The target is a helix-hairpin-helix domain-containing protein from Verrucomicrobiaceae.

Target sequence: MIVTGESALYHRQPAEQAGPGRIDINFGSQQELESLPGIGPVLAKAIMAARPFSSVEDLVRVRGVGSTQVEKLRPLIKAGRGRRSVDLR

Starting nanobody, numbered sequentially along the chain: EVQLVESGGGLVQAGGSLRLSCAASGRTSSILFVGWFRQAPGKERTFVARILGRGGSTYYADSVKGRFTISRDNAKNTVYLQMNSLKPEDTAIYYCAALDLRFGTGEFHYWGQGTQVTVSS

Folding the sequences together gives this model.
Amino acid sequence: MIVTGESALYHRQPAEQAGPGRIDINFGSQQELESLPGIGPVLAKAIMAARPFSSVEDLVRVRGVGSTQVEKLRPLIKAGRGRRSVDLR
Amino acid sequence: EVQLVESGGGLVQAGGSLRLSCAASGRTSSILFVGWFRQAPGKERTFVARILGRGGSTYYADSVKGRFTISRDNAKNTVYLQMNSLKPEDTAIYYCAALDLRFGTGEFHYWGQGTQVTVSS
């Protein structure tokens, strides 16, 4: 039995767009990157080797990732920034 | 189509533990993430934790890191949320959700009906 009492669109807008549904191209594991459509082990390793990315658009620097691929990936990825200060030494 | 059924909610004292289950059925092969969200009375639904649909990599909201653990039993197609060191502010309806790659968005598309967790002080 599926609950249908509320509009799914109304509840999804502000909380879902930027967070948990995205894989971080700067900090995500190889396993996470390989879960993306069109990203196999070779591309996942290439993405890791080209880190850091200043934006999701910056993925086009990776050989094998074109602008069409980036647009398909855009809703599934983010380019996270490192923590300020101490945690990443 | 994917169906999600949560179980394991209940009343627990502060400092206690509880384990939630989310059983998934249907066409699950394209699920990228299974996750848990929660909604306290009068507040918006907020993210708790998620795991890759095939298992492995996890991600947690800062408020639950170190206390909650998400895991997956691939044979049972079930995702668990182990909640330790519970606090009254963890009181909420907990929802299981799944993000399906077929929709091409970063939004969770399938939702369970929720299970109540109440943490008394």
């Amino acid at each position: 039995m599926i609950v249908t009492g509320e509009s799914a669109l109304y509840h999804r807008q502000p909380a879902e767009q930027a967070g948990p549904g995205r894989i971080d191209i700067n900090f995500g594991s190889q396993q996470e990157l390989e879960s993306l459509p069109g990203i196999g082990p070779v591309l996942a390793k290439a993405i890791m080797a080209a880190r850091p990315f200043s934006s999701v658009e910056d993925l086009v620097r990776v050989r094998g990732v074109g602008s069409t691929q980036v647009e398909k990936l855009r809703p599934l990825i983010k380019a996270g920034r490192g923590r300020r200060s101490v945690d990443l030494r | 189509e994917v169906q999600l059924v949560e179980s394991g909610g209940g009343l627990v004292q502060a400092g206690g533990s509880l384990r939630l289950s989310c059983a998934a059925s249907g066409r699950t092969s394209s699920i990228l993430f299974v996750g848990w969200f929660r909604q306290a009375p009068g507040k918006e639904r907020t993210f708790v934790a998620r795991i890759l649909g095939r298992g492995g990599s996890t991600y947690y909201a800062d408020s639950v890191k170190g206390r909650f653990t998400i895991s997956r039993d691939n044979a049972k197609n079930t995702v668990y949320l182990q909640m330790n060191s519970l606090k009254p502010e963890d009181t909420a309806i907990y929802y299981c959700a799944a993000l399906d790659l077929r929709f091409g968005t970063g939004e969770f598309h399938y939702w369970g009906q929720g299970t109540q967790v109440t943490v008394s002080s």

All structures and all effects of sequence changes described here are computational predictions, not measurements.

## Variant 1: L99F

With L99F, predicted affinity falls sharply. In the starting design, which is the first reference, Leu99 of the binder's CDR3 rests against target Gly21, whereas the variant has no reliable binding pose. Glycine lets a partner come close to the backbone, and a rigid aromatic ring may be too bulky for so close an approach.

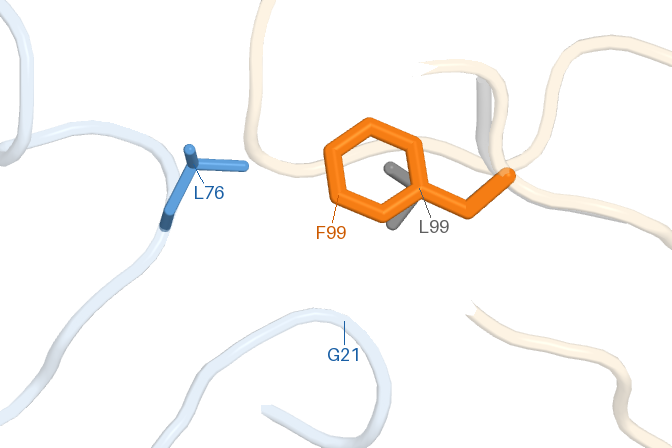
L99F near target Gly21 and Leu76, overlaid on the reference pose, with the old side chain gray, the new one orange and target residues blue. Throughout, dashed lines are the polar contacts of just the one model drawn; the discussion ignores those that don't recur across predictions.

## Variant 2: F33L+Y59S

F33L+Y59S is expected to be a much weaker binder. The reference's Phe33, in CDR1, lies against target Gly21 and Ile23, while its Tyr59, in CDR2, only grazes target Lys78. No convincing complex is modelled once both are replaced. Losing the ring at 33 is a plausible cause, but the two edits cannot be separated.

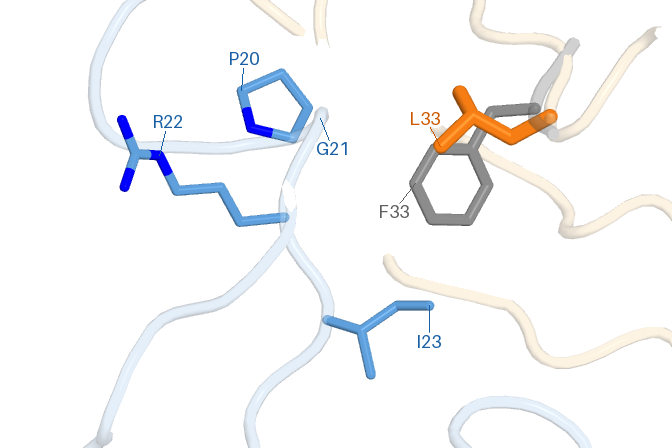
F33L beside target Pro20 through Ile23, overlaid on the reference pose.

## Variant 3: F33W

Predicted affinity drops steeply with F33W. The contacts of Phe33 with target Gly21 and Ile23 give way to an uncertain pose. The larger indole may not fit as this reference sits on the target, though no contacts are available to confirm that.

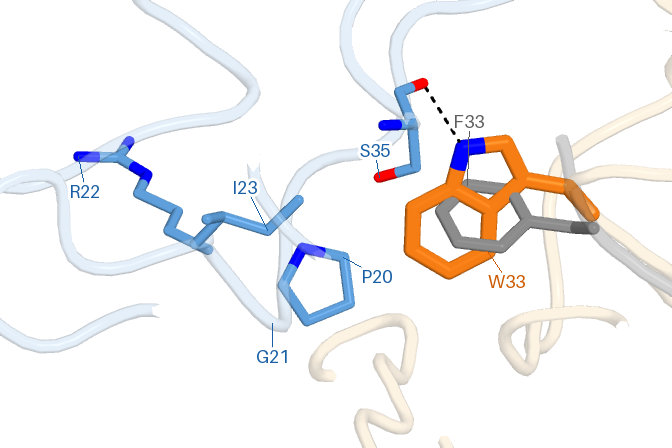
F33W with target Pro20 through Ile23 and Ser35.

## Variant 4: T105D

T105D raises predicted affinity and becomes the reference. This CDR3 position only brushes target Pro75, whether it holds threonine or aspartate, so the contacts do not explain the gain. The pose shifts, suggesting an indirect effect, perhaps through the shape of the loop.

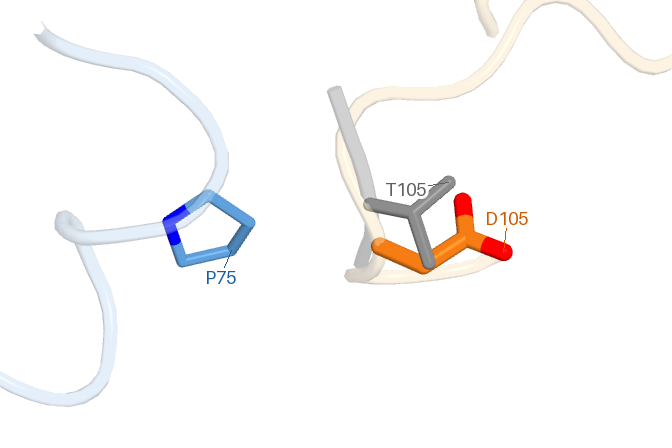
T105D next to target Pro75.

## Variant 5: R50H

R50H is expected to bind far more weakly. In the reference, Arg50 of CDR2 forms a salt bridge with target Glu32, but with histidine the nanobody has no dependable placement. Histidine is shorter and mostly uncharged, and probably cannot replace arginine's reach and multiple hydrogen-bond donors.

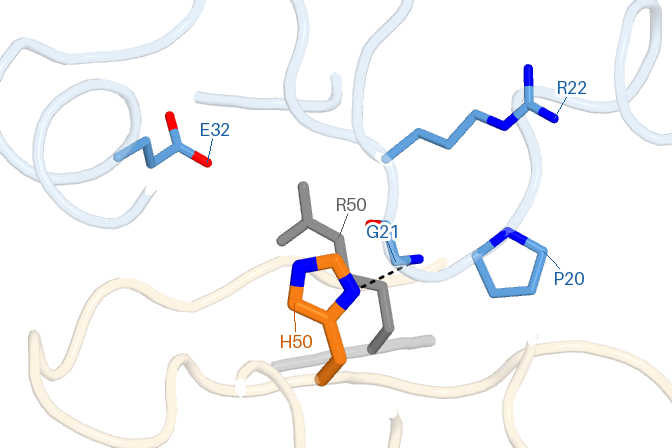
R50H among target Pro20, Gly21, Arg22 and Glu32.

## Variant 6: G56K+Y59S

The CDR2 pair G56K+Y59S is expected to be a stronger binder, and both edits are carried forward. The binder's Gly56 hardly meets target Gln31, whereas Lys56 hydrogen-bonds to it through its own backbone. At binder position 59, serine gives up tyrosine's marginal contact with target Pro20.

The pose also shifts. The binder gains hydrogen bonds from Arg50 to the backbone of target Arg22 and from Ser57 to target Ser29, and its Phe108 now lies against target Gly21. It loses the bonds from the Gly55 backbone to target Gln31 and from Ser57 to target Glu32. This reseating may underlie the gain, which neither edit can claim alone.

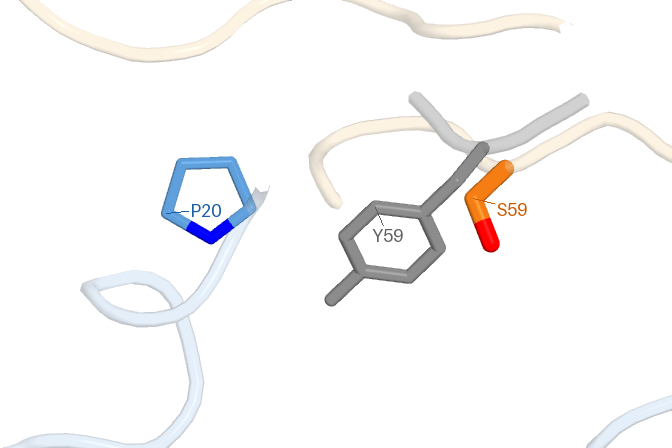
Y59S near target Pro20.

## Variant 7: K56R

K56R leaves predicted affinity essentially unchanged, so lysine stays. Although the pose moves, Arg56 keeps the bond to target Gln31. That bond uses the binder's backbone, which may be why either long, basic side chain serves.

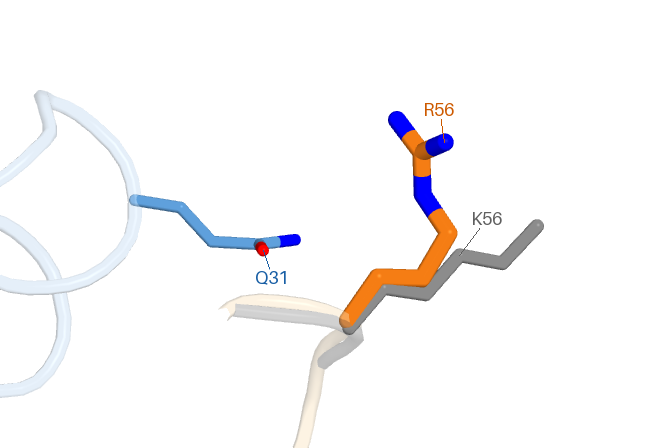
K56R beside target Gln31, with the reference overlaid on the variant's pose.

## Variant 8: R50K+G55D

A large fall in predicted affinity follows R50K+G55D. The reference's Arg50 bonds to the backbone of target Pro20 and Arg22 and pairs with target Glu32, while its Gly55 just reaches target Gln31. The variant yields no credible pose. Lysine keeps the charge but lacks arginine's spread of donors, and aspartate may strain a turn suited to glycine. Either could be responsible.

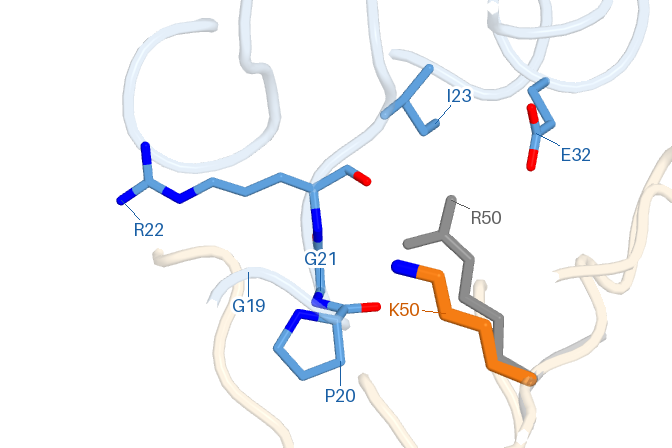
R50K with target Gly19 through Ile23 and Glu32, overlaid on the reference pose.

## Variant 9: F33W

On the current reference, F33W raises predicted affinity and is kept. Trp33 retains phenylalanine's contacts with target Gly21 and Ile23, extends to target Glu32, and hydrogen-bonds to the Gly21 backbone, as an indole NH can and a phenyl ring cannot. The gain comes even though the binder's Arg50 loses its salt bridge to target Glu32 and its Leu101 leaves target Pro37.

The same edit is strongly unfavorable in variant 3. Only T105D and G56K+Y59S distinguish the two backgrounds, so the pose shifts they bring may make room for the larger ring.

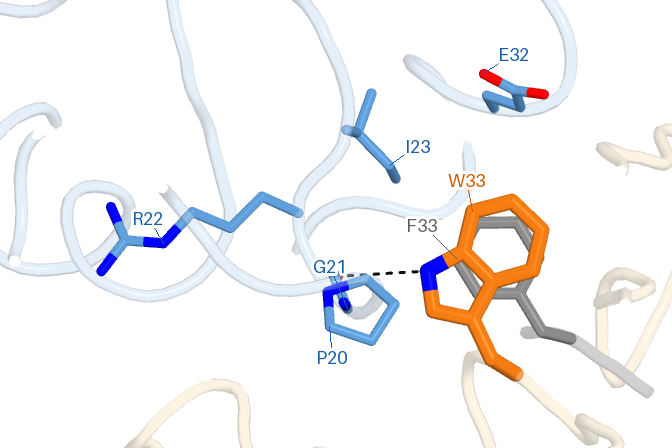
F33W with target Pro20 through Ile23 and Glu32.

## Variant 10: W33F+S57T

W33F+S57T is expected to bind about as well as the reference, which is retained. Phe33 gives up the bond to target Gly21 and the contact with target Glu32, while the Arg50 salt bridge and the contact of Leu101 with target Pro37 return. Like serine, the binder's Thr57 bonds to target Ser29 and Gln31 and touches Glu32, and it adds packing against Ser29. Threonine may offset the loss of tryptophan, but it is not tested alone.

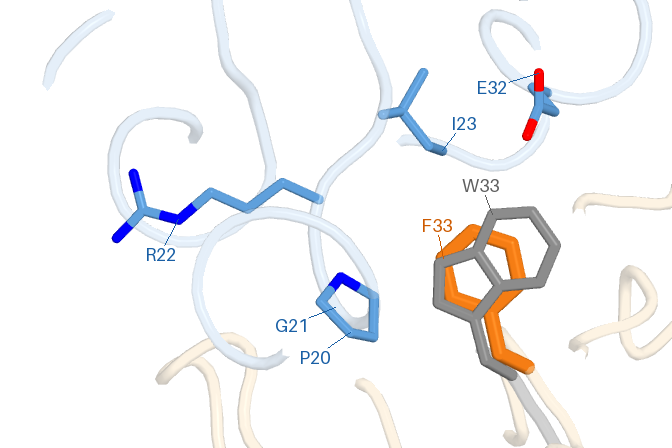
W33F with target Pro20 through Ile23 and Glu32.

## Variant 11: L32I+K56R

Predicted affinity falls a long way with L32I+K56R. In CDR1, Leu32 sits against target Ile23 and Ser35, which Ile32 only skims, while Arg56 preserves the backbone bond to target Gln31. The binder's Ser57 loses its own backbone bond to that residue, and its Leu101 trades target Leu76 for Pro37. Isoleucine branches closer to the backbone than leucine and may fill this site poorly.

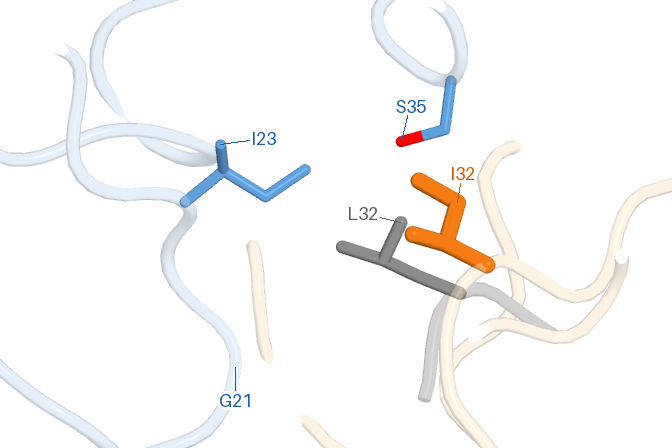
L32I near target Gly21, Ile23 and Ser35.

## Variant 12: L52Q

L52Q makes for a much weaker predicted binder. Leu52, in CDR2, lies along target Gln31 and Glu32. Glutamine keeps both contacts and adds a hydrogen bond to the Gln31 backbone, but the pose shifts, parting the binder's Leu32 from target Ser35 and breaking the backbone bond from Ser57 to target Gln31. The new bond apparently does not repay this disturbance, and a nonpolar side chain may better suit the aliphatic stems of these polar residues.

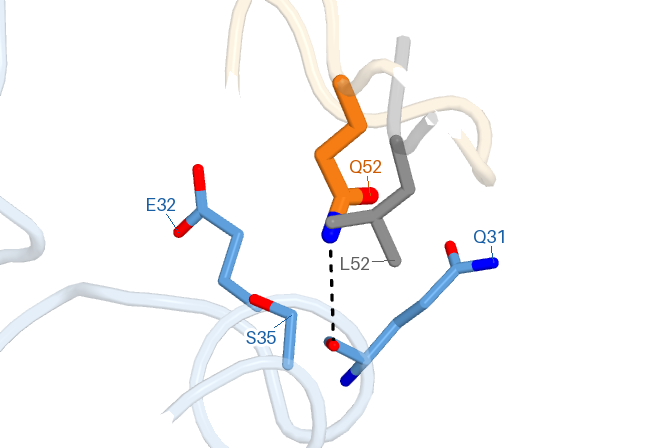
L52Q against target Gln31, Glu32 and Ser35.

## Variant 13: L32Y

L32Y lowers predicted affinity greatly. Leucine's fit against target Ile23 and Ser35 is lost, and no well-defined pose replaces it. Tyrosine is probably too large here. Together with variant 11, this suggests a site sensitive to both size and shape.

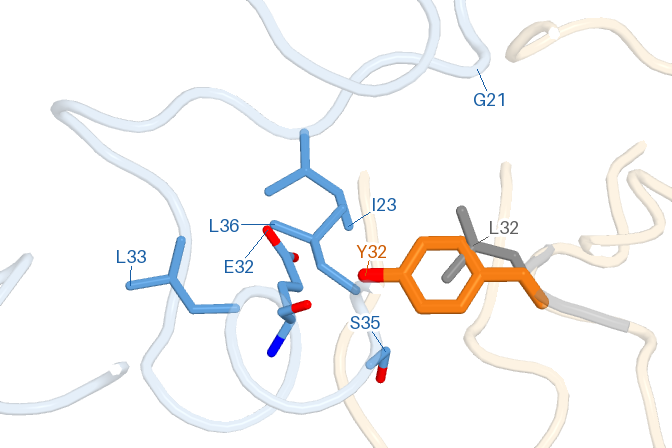
L32Y with target Gly21, Ile23, Glu32, Leu33, Ser35 and Leu36, overlaid on the reference pose.

## Variant 14: D105F+G106P

D105F+G106P is expected to be a far weaker binder. The reference's Asp105 only grazes target Pro75, and its Gly106 lightly meets target Gly21, Pro75 and Leu76, yet the variant has no trustworthy pose. Such slight contacts explain little. Proline could distort CDR3, or phenylalanine could crowd its edge.

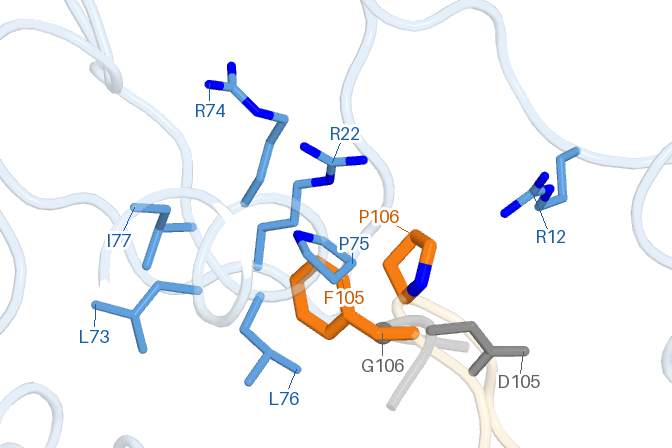
D105F+G106P near target Arg12, Arg22 and Leu73 through Ile77, overlaid on the reference pose.

## Variant 15: K56R

With Trp33 now in place, K56R again makes no appreciable difference to predicted affinity and is not adopted. The backbone bond to target Gln31 persists. Because this reference is also that of variant 11, the large loss there points to L32I.

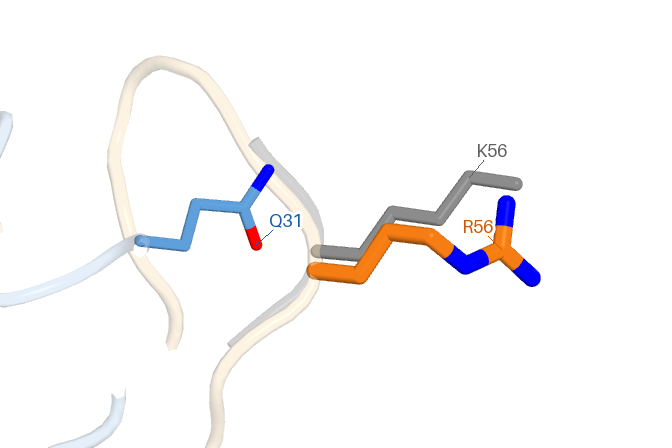
K56R beside target Gln31.

## Variant 16: S57F+L99M

Predicted affinity falls heavily with S57F+L99M. The reference's Ser57 bonds to target Ser29 and Gln31 and touches Glu32, and its Leu99 rests on target Gly21. The variant cannot be placed with confidence. Phenylalanine replaces a hydroxyl with bulk in a polar site, and methionine alters the shape presented to the glycine, but their separate costs are unknown.

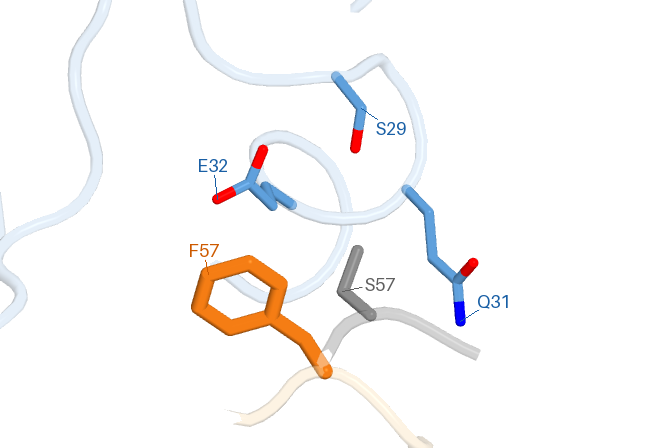
S57F with target Ser29, Gln31 and Glu32.

## The resulting design

The best design is variant 9, carrying F33W+G56K+Y59S+T105D. It is expected to be a much stronger binder than the starting nanobody, and its interface is modelled with confidence.

Final sequence: EVQLVESGGGLVQAGGSLRLSCAASGRTSSILWVGWFRQAPGKERTFVARILGRGKSTSYADSVKGRFTISRDNAKNTVYLQMNSLKPEDTAIYYCAALDLRFGDGEFHYWGQGTQVTVSS

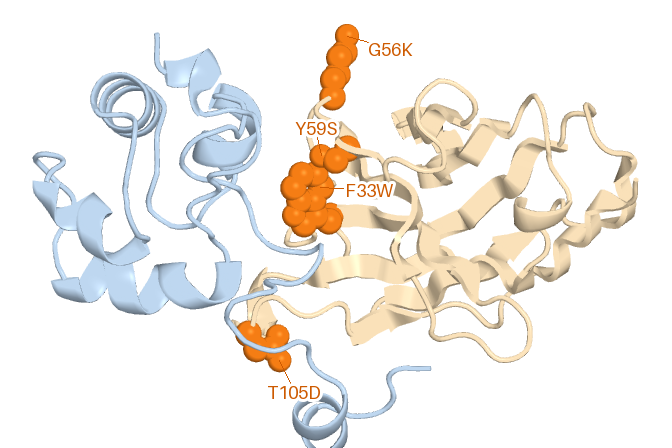
The final complex, with the target pale blue, the binder pale orange and the side chains that differ from the start as orange spheres.

The predictions favor a binder that covers the target's Pro20 to Ile23 loop with nonpolar side chains and hydrogen-bonds to its backbone. The binder's Phe37, Phe47 and Phe108 surround target Pro20, Leu99 rests on target Gly21, and Arg50 supplies backbone bonds, while its salt bridge appears dispensable. Binder position 33 favors an aromatic ring, with tryptophan helping only in the later background. Further out, the binder's Leu101 meets target Leu76 and its framework Arg45 meets target Ile2, though neither is varied.

Around the target's Ser29 to Ser35 stretch, the predictions favor leucine at binder positions 32 and 52 and a small hydroxyl-bearing residue at 57. Lysine and arginine serve equally at 56, and aspartate is preferred to threonine at 105.

They disfavor reshaping Leu32, making position 52 polar, putting phenylalanine at 99 and replacing Arg50 with histidine. Lysine at 50, leucine at 33, aspartate at 55, phenylalanine at 57 or 105, methionine at 99 and proline at 106 warrant caution, although each is seen only alongside another edit.